# Reading a minibinder's interface with a JAB domain-containing protein

The target, a JAB domain-containing protein from Thermaceae: MALVFQRAGEGRFKVRTHALERMLAYRQDSRRKLEGGGLLLGRFILDSPDVVLDAVSTPMPGDLRERHRFVRSQAHQRVVDAAWWASGGTRVYLGEWHTHPEPVSSPSDEDVGSWRRHLADPRIYGEALFFIVVGTRVLRAWEGVRSDGSTVKIGEVRL

The starting binder, 65 residues long: NDEEQEAIEELAEGWFEQFMDDGKVKDDPEFLKEMEELQEDVRNGKLSLEELMEILDEIVKKYGQ

Folding the sequences together gives this model.
């Protein structure tokens, strides 16, 4: 397990090495790199408050990618569907990730707005979602509470 | 199983459609050859979901920007 964050309430949010490495490949460590992003996919562990991030989707054709903006296309839903079937129904949508060109990034108003929309989506059945922002020097993670749409930073790691 | 294989096939086809709709690579013979080989591997059940996602990510890095 590459990273472990303490959840806002109980349990841990655990990031597998492969998922971390795929996100870091899009780190904006040069002026020409555009924002990347995708979805978080993993498991709420049976009889445990722990959550495991198993995999991520990554930029796909049709995504809007700019230096300071990433908007994923509908194609990312196919990755969620494929992960669900491939896991026998255990690997689910856990939230989203994207990169920022700054060393240490706070979420923008657009990021916060997007996170609130996802937390309010009735098709998501878990009580929490997770959000990861990859700056050039620091990765930060948040947990979103679905009942009120609030987000809490759960940690950060120097890259 | 057949449901997992169908989902893998749909993911690969969706990515190809998105690349062709983008238009940047529609006449690139190297891209078309790579996608044809990928789709054959998918049809023959040679790839897990993780293997497919890795290959597609490499293709996006090579041709997407």

The binder's first and third helices cover the site. It includes a target helix bearing Arg78, Val79, Ala82, Ala83, Trp85 and Ala86, a loop running from Thr58 through Pro61, and a helical stretch bearing Arg22 and Tyr26.

All structures and binding outcomes here are computed, and none has been checked by experiment. Each trial makes replacements in the reference, meaning the best binder so far.

## Trial 1

Which way does predicted binding move with Glu3→Asp and Gln18→Leu?

Downward. In the reference, Glu3 rests against the target's Trp85, and Gln18 against its Pro61 and Ala75. The variant has no reliable placement, so neither replacement can be singled out.

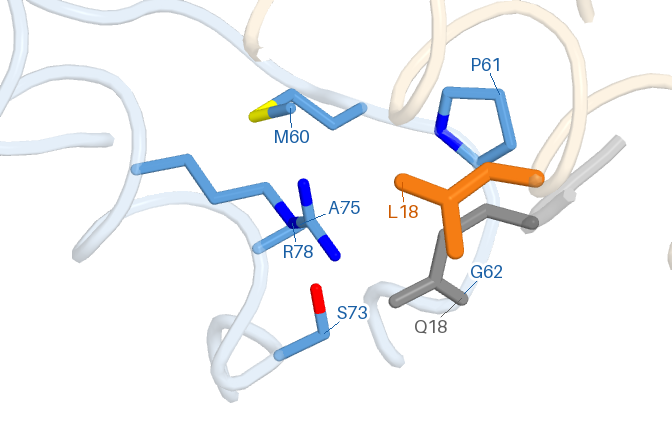
Gln18→Leu near the target's Pro61 and Ala75, with the old side chain gray, the new one orange and target residues blue. Dashes in these pictures mark polar contacts in a single prediction; some don't hold up in repeat predictions, and the text doesn't count them.

## Trial 2

Is Trp15→Phe expected to strengthen, weaken or preserve binding?

Strengthen it, by this estimate. Both rings lie against the target's Met60 and Pro61, so the contacts alone do not explain the gain. The smaller ring may sit more comfortably on this nonpolar loop. Phe15 joins the reference.

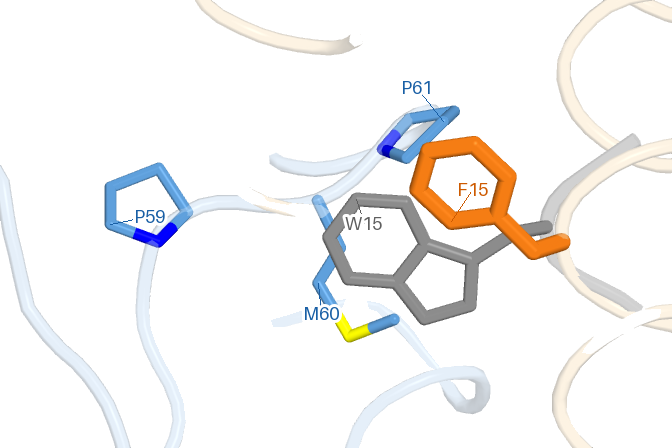
Trp15→Phe beside the target's Pro59, Met60 and Pro61.

## Trial 3

Does Ala7→Lys make the binder hold the target better?

No, predicted binding is far worse. Ala7 nestles against the target's Ala82 and Trp85, whereas the lysine variant finds no dependable pose. A charged group probably suits this nonpolar patch poorly.

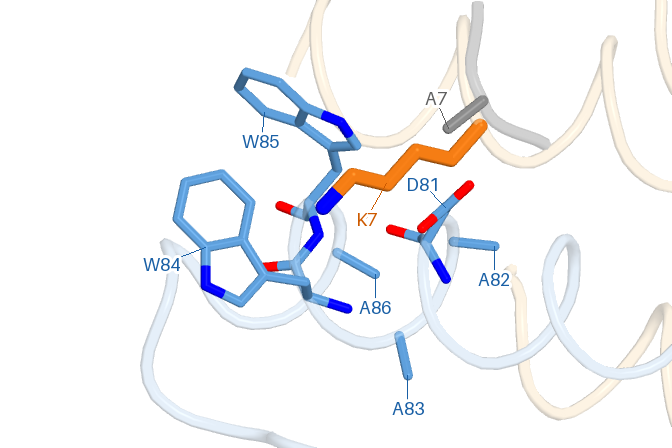
Ala7→Lys laid onto the earlier pose, near the target's Asp81, Ala82 and Trp85.

## Trial 4

What happens to binding with Asp57→Ala?

It is predicted to become much weaker. Asp57 hydrogen-bonds to the target's Tyr26 and Thr58, which alanine's methyl group cannot do. The variant's position becomes uncertain, suggesting that these bonds help anchor the third helix.

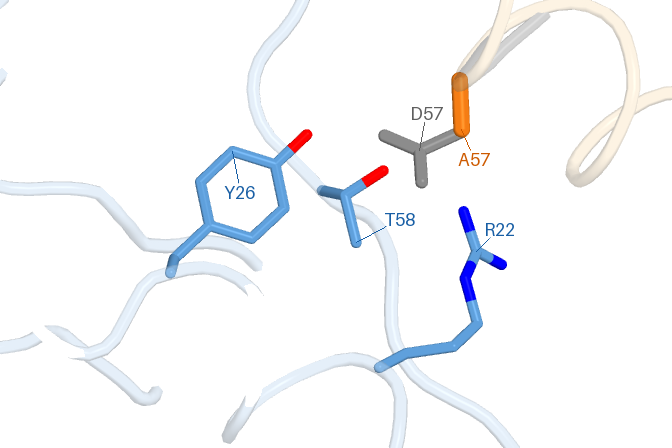
Asp57→Ala laid onto the earlier pose, with the target's Arg22, Tyr26 and Thr58.

## Trial 5

Should the Glu3→Lys variant bind worse than the reference?

No, it is predicted to bind better. Lysine keeps glutamate's contact with the target's Trp85, although the binder's Phe15 slips away from the target's Met60. A positive charge may pair better with the electron-rich tryptophan ring. Lys3 is carried forward.

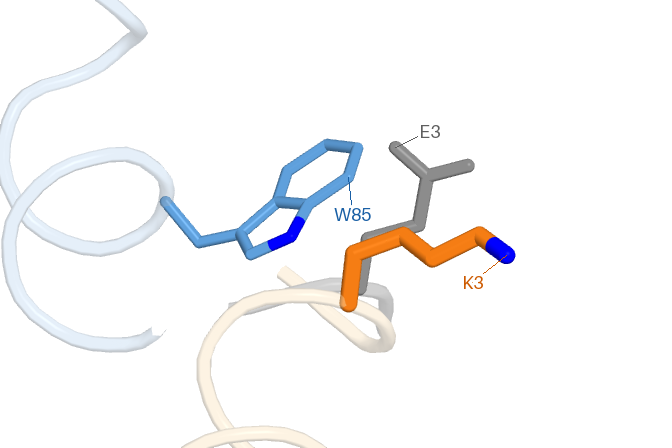
Glu3→Lys next to the target's Trp85.

## Trial 6

In which direction does Ala7→Asp move binding?

Sharply downward, in the prediction. The snug alanine contact with the target's Ala82 and Trp85 gives way to an unreliable pose. Both signs of charge have now fared badly here, possibly because shielding a charge from water is costly.

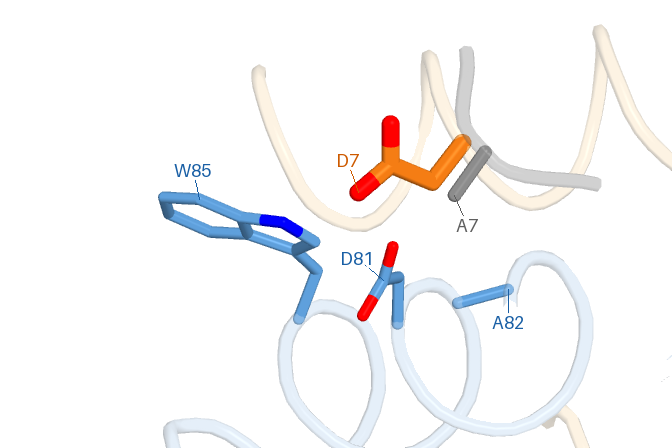
Ala7→Asp near the target's Asp81, Ala82 and Trp85.

## Trial 7

What is the best estimate for Glu4→Leu with Leu11→Thr: stronger, weaker or unchanged binding?

Much weaker, by this estimate. In the reference, Glu4 touches the target's Trp85 and Ala86, while Leu11 covers its Arg78 and Val79. The variant cannot be placed with confidence. Threonine offers less nonpolar surface and favors helices less, but either replacement could be responsible.

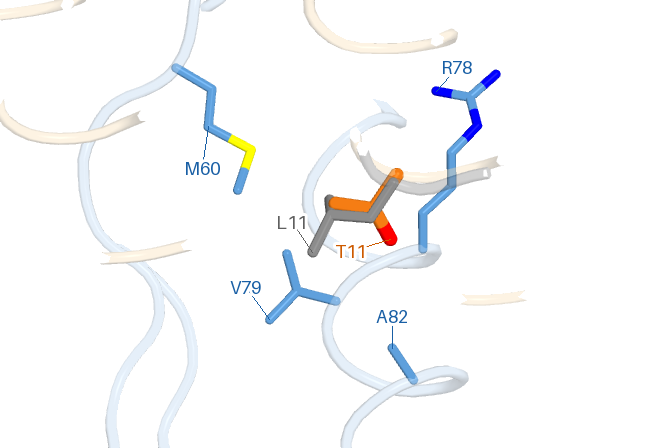
Leu11→Thr near the target's Arg78, Val79 and Ala82.

## Trial 8

Does Leu11→Pro improve binding?

No, predicted binding stays about the same. The binder adopts a different pose, however, and position 11 leaves the target's Arg78 and Val79 to merely graze its Gly89. Proline usually disrupts helices, and this tie does not show that it can do leucine's job in the original arrangement. Leu11 stays.

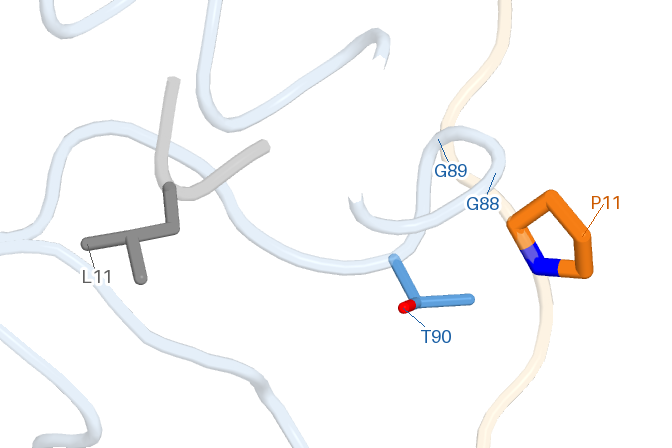
Leu11→Pro with the old binder laid onto the new pose, near the target's Gly88, Gly89 and Thr90.

## Trial 9

What becomes of binding with Met53→Tyr?

It gets far weaker in the model. Met53 lies against the target's Val79, and its backbone hydrogen-bonds to the target's Arg22. With tyrosine, no trustworthy pose emerges. A rigid ring with a polar tip may not fit where flexible methionine does.

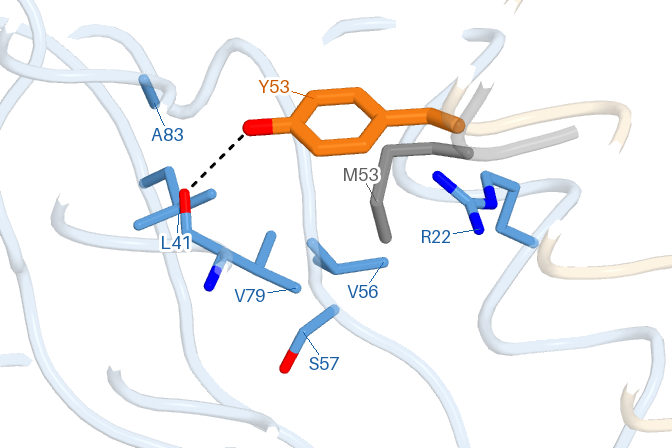
Met53→Tyr among the target's Arg22, Leu41, Ser57 and Val79.

## Trial 10

Is the variant with Leu49→Phe and Val60→Phe expected to bind worse than the reference?

No, it is expected to bind far better. Phe49 keeps leucine's contacts with the target's Ala82, Ala83 and Ala86 and adds Val79. Where Val60 reached only the target's Pro59, Phe60 also spans its Met60, Pro61 and Arg65. The binder's Phe15 regains the target's Met60 too.

The broad rings probably cover these largely nonpolar surfaces more fully, though their separate contributions are unknown. Both enter the reference.

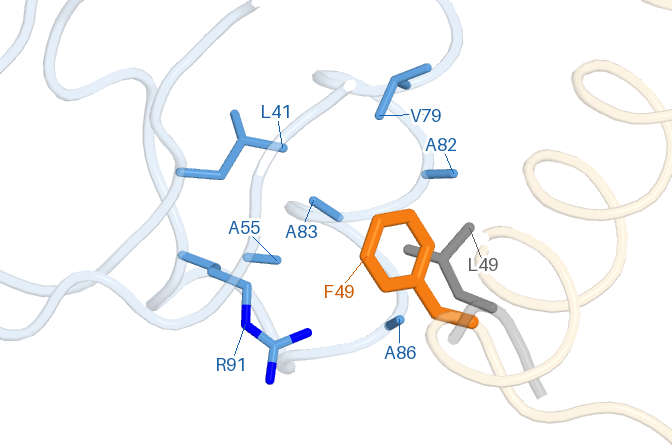
Leu49→Phe facing the target's Val79, Ala82, Ala83 and Ala86.

## Trial 11

Which way does binding go with Ala7→Tyr?

Nowhere; the prediction stays about flat. Tyrosine keeps alanine's contacts with the target's Ala82 and Trp85 and extends to Asp81. Elsewhere, the binder's Asp57 gains a salt bridge to the target's Arg22, without a net benefit. Since this large ring is tolerated, charge explains the lysine and aspartate results better than size does. The reference keeps Ala7.

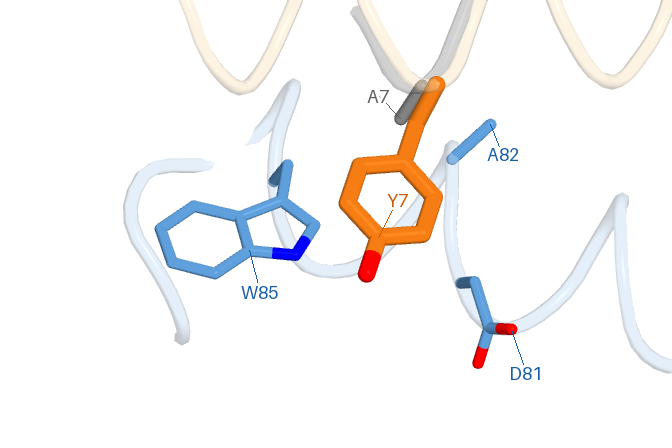
Ala7→Tyr beside the target's Asp81, Ala82 and Trp85.

## Trial 12

Are Phe15→Ile and Phe60→Met likely to strengthen, weaken or preserve binding?

Weaken it, by this estimate. Ile15 still meets the target's Met60 and Pro61, and the new methionine stays on that loop but misses the target's Arg65. The binder's Asp57 also stops packing against the target's Thr58, and its Lys61 leaves the target's Tyr26. Flat rings may suit the loop better, but the loss cannot be assigned to either position.

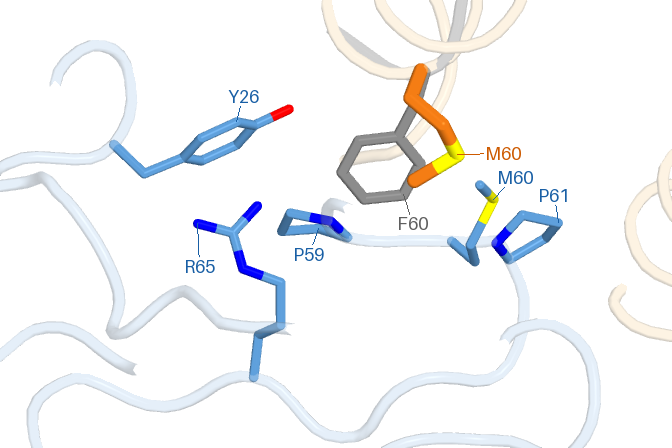
Phe60→Met near the target's Pro59, Met60, Pro61 and Arg65.

## Trial 13

Does Glu50→Trp give tighter binding?

No, the modelled binding is worse. Glu50 forms a salt bridge with the target's Arg91, which tryptophan trades for contact with the target's His18, Asp54 and Ala55. The binder's Asp57 also loses its packing against the target's Tyr26 and Thr58. The new surface apparently does not repay these losses.

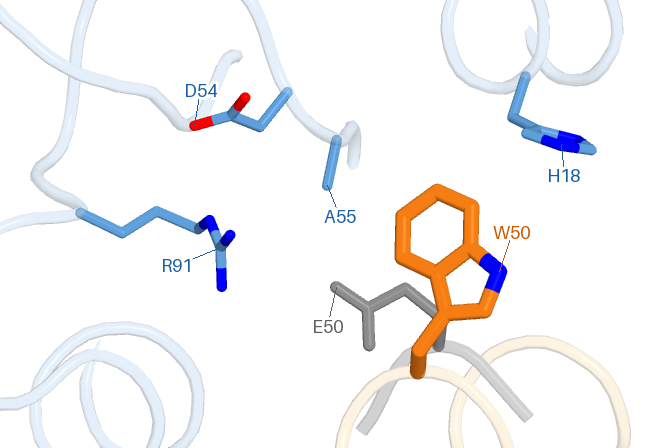
Glu50→Trp with the target's His18, Asp54, Ala55 and Arg91.

## Trial 14

What happens to binding with Glu4→Lys and Glu50→Asp?

It is predicted to improve. Lys4 touches the target's Trp85 and Ala86 as glutamate did, and Asp50 preserves the salt bridge to its Arg91. The binder's Glu54 newly leans on the target's Arg22. Lysine may again suit the tryptophan, or the shorter acid may let the third helix settle closer; the trial cannot separate these. Both replacements are kept.

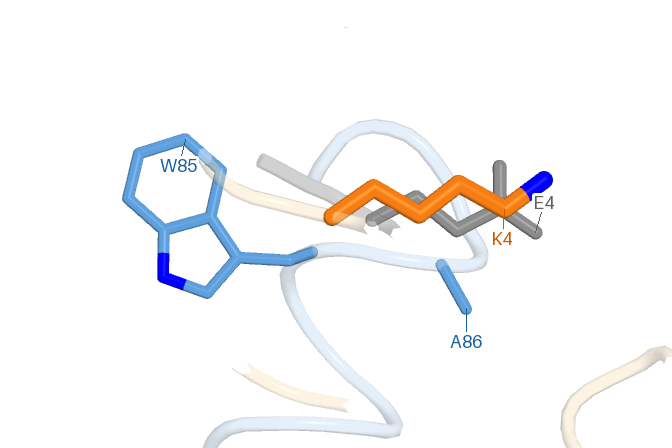
Glu4→Lys beside the target's Trp85 and Ala86.

## Trial 15

Should the variant with Glu54→Ala and Phe60→Trp bind worse than the reference?

Yes, far worse according to the prediction. Ala54 gives up glutamate's contact with the target's Arg22, and Trp60 remains on the target's Pro59, Met60 and Pro61 but misses Arg65. The binder's Asp57 now packs against the target's Arg22 instead of Tyr26 and Thr58. Removing an acid near arginine, adding a bulkier ring, or both may unsettle this helix.

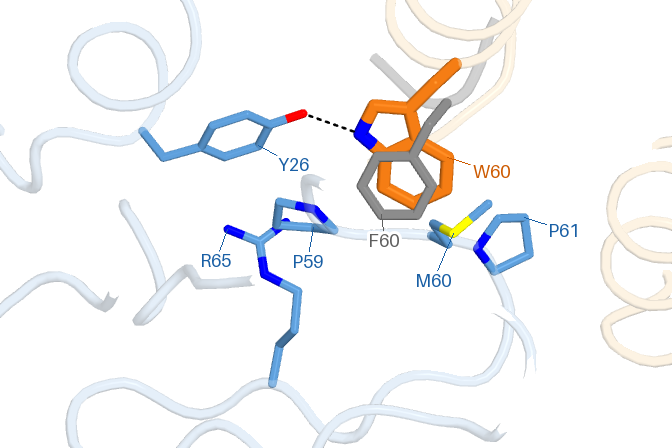
Phe60→Trp near the target's Tyr26, Pro59, Met60, Pro61 and Arg65.

## Trial 16

Where does predicted binding move with Phe49→Leu and Phe60→Ile?

Steeply downward. Leu49 loses the target's Val79 while keeping the alanines, and Ile60 stays on the loop but falls short of the target's Arg65. The binder's Leu11 and Glu54 also part from the target's Ala82 and Arg22, respectively. This mirrors trial 10 and supports the phenylalanines as a pair.

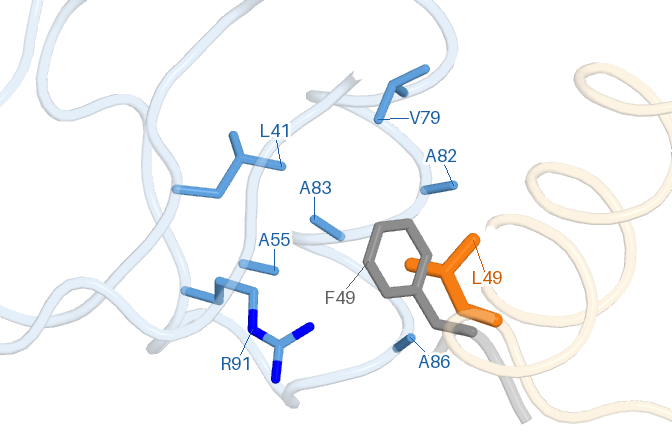
Phe49→Leu facing the target's Val79, Ala82, Ala83 and Ala86.

## Trial 17

Is Leu11→Arg expected to strengthen, weaken or preserve binding?

Weaken it greatly, by this estimate. Leu11 lies across the target's Arg78, Val79 and Ala82, while the arginine variant has no convincing pose. A positive charge on nonpolar surface, right beside the target's own arginine, is a plausible cause.

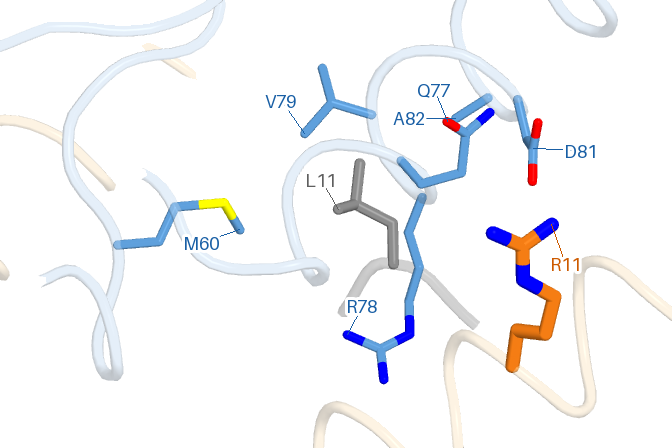
Leu11→Arg laid onto the earlier pose, near the target's Arg78, Val79 and Ala82.

## Trial 18

Do Gly14→Asp and Gln18→Trp make the binder bind better?

No, it is predicted to bind worse. Asp14 makes a salt bridge to the target's Arg78, which glycine only brushed. Trp18 spreads over the target's Met60, Pro61, Ala75 and Arg78, but lacks glutamine's hydrogen bond to the Pro61 backbone.

Meanwhile, the binder's Lys4, Leu11 and Phe15 lose the target's Trp85, Arg78 and Pro61, respectively. The new contacts seem to come at the expense of established ones along the first helix.

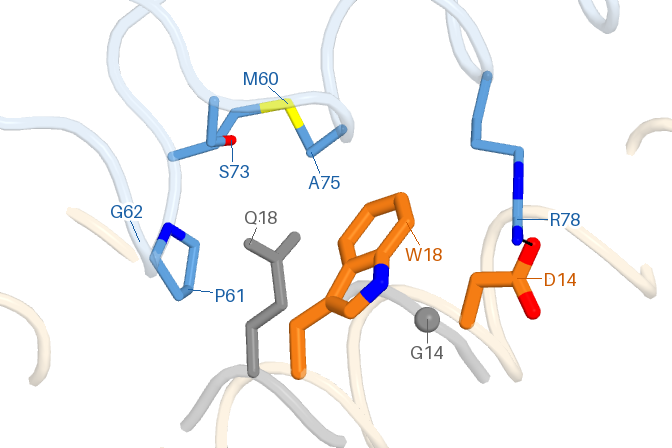
Gly14→Asp and Gln18→Trp near the target's Met60, Pro61, Ala75 and Arg78.

## What this target wants

The best design overall comes from trial 14: NDKKQEAIEELAEGFFEQFMDDGKVKDDPEFLKEMEELQEDVRNGKLSFDELMEILDEIFKKYGQ

It carries Glu3→Lys, Glu4→Lys, Trp15→Phe, Leu49→Phe, Glu50→Asp and Val60→Phe. Its interface is modelled with confidence, and its predicted binding is far better than that of the starting binder.

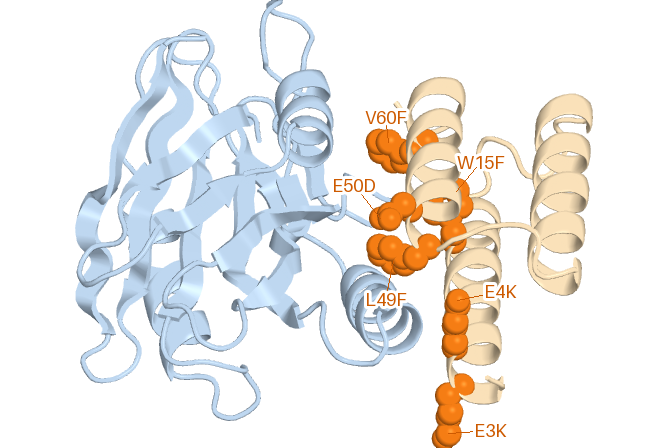
The whole final complex, with the target pale blue, the binder pale orange and side chains that differ from the start as orange spheres.

On the target's Val79 and neighboring alanines, the predictions favor nonpolar side chains: Phe49, flexible Met53 and, in this pose, Leu11. Binder position 7 does best uncharged, and alanine is enough. On the target's loop from Pro59 to Pro61, they favor Phe15 and Phe60, with Gln18 bonding to the backbone. The evidence for Phe49, Phe60 and Gln18 comes only from paired replacements.

Around this core, the predictions favor Asp57 against the target's Arg22, Tyr26 and Thr58, and an acid at binder position 50 facing the target's Arg91. Lys3 is favored beside the target's Trp85. Lys4 and Glu54 also appear useful, though neither is tested alone.

The predictions argue against charge at binder position 7, arginine at 11, tyrosine at 53 and alanine at 57. They also disfavor bulky additions that gain surface while giving up an existing salt bridge or hydrogen bond.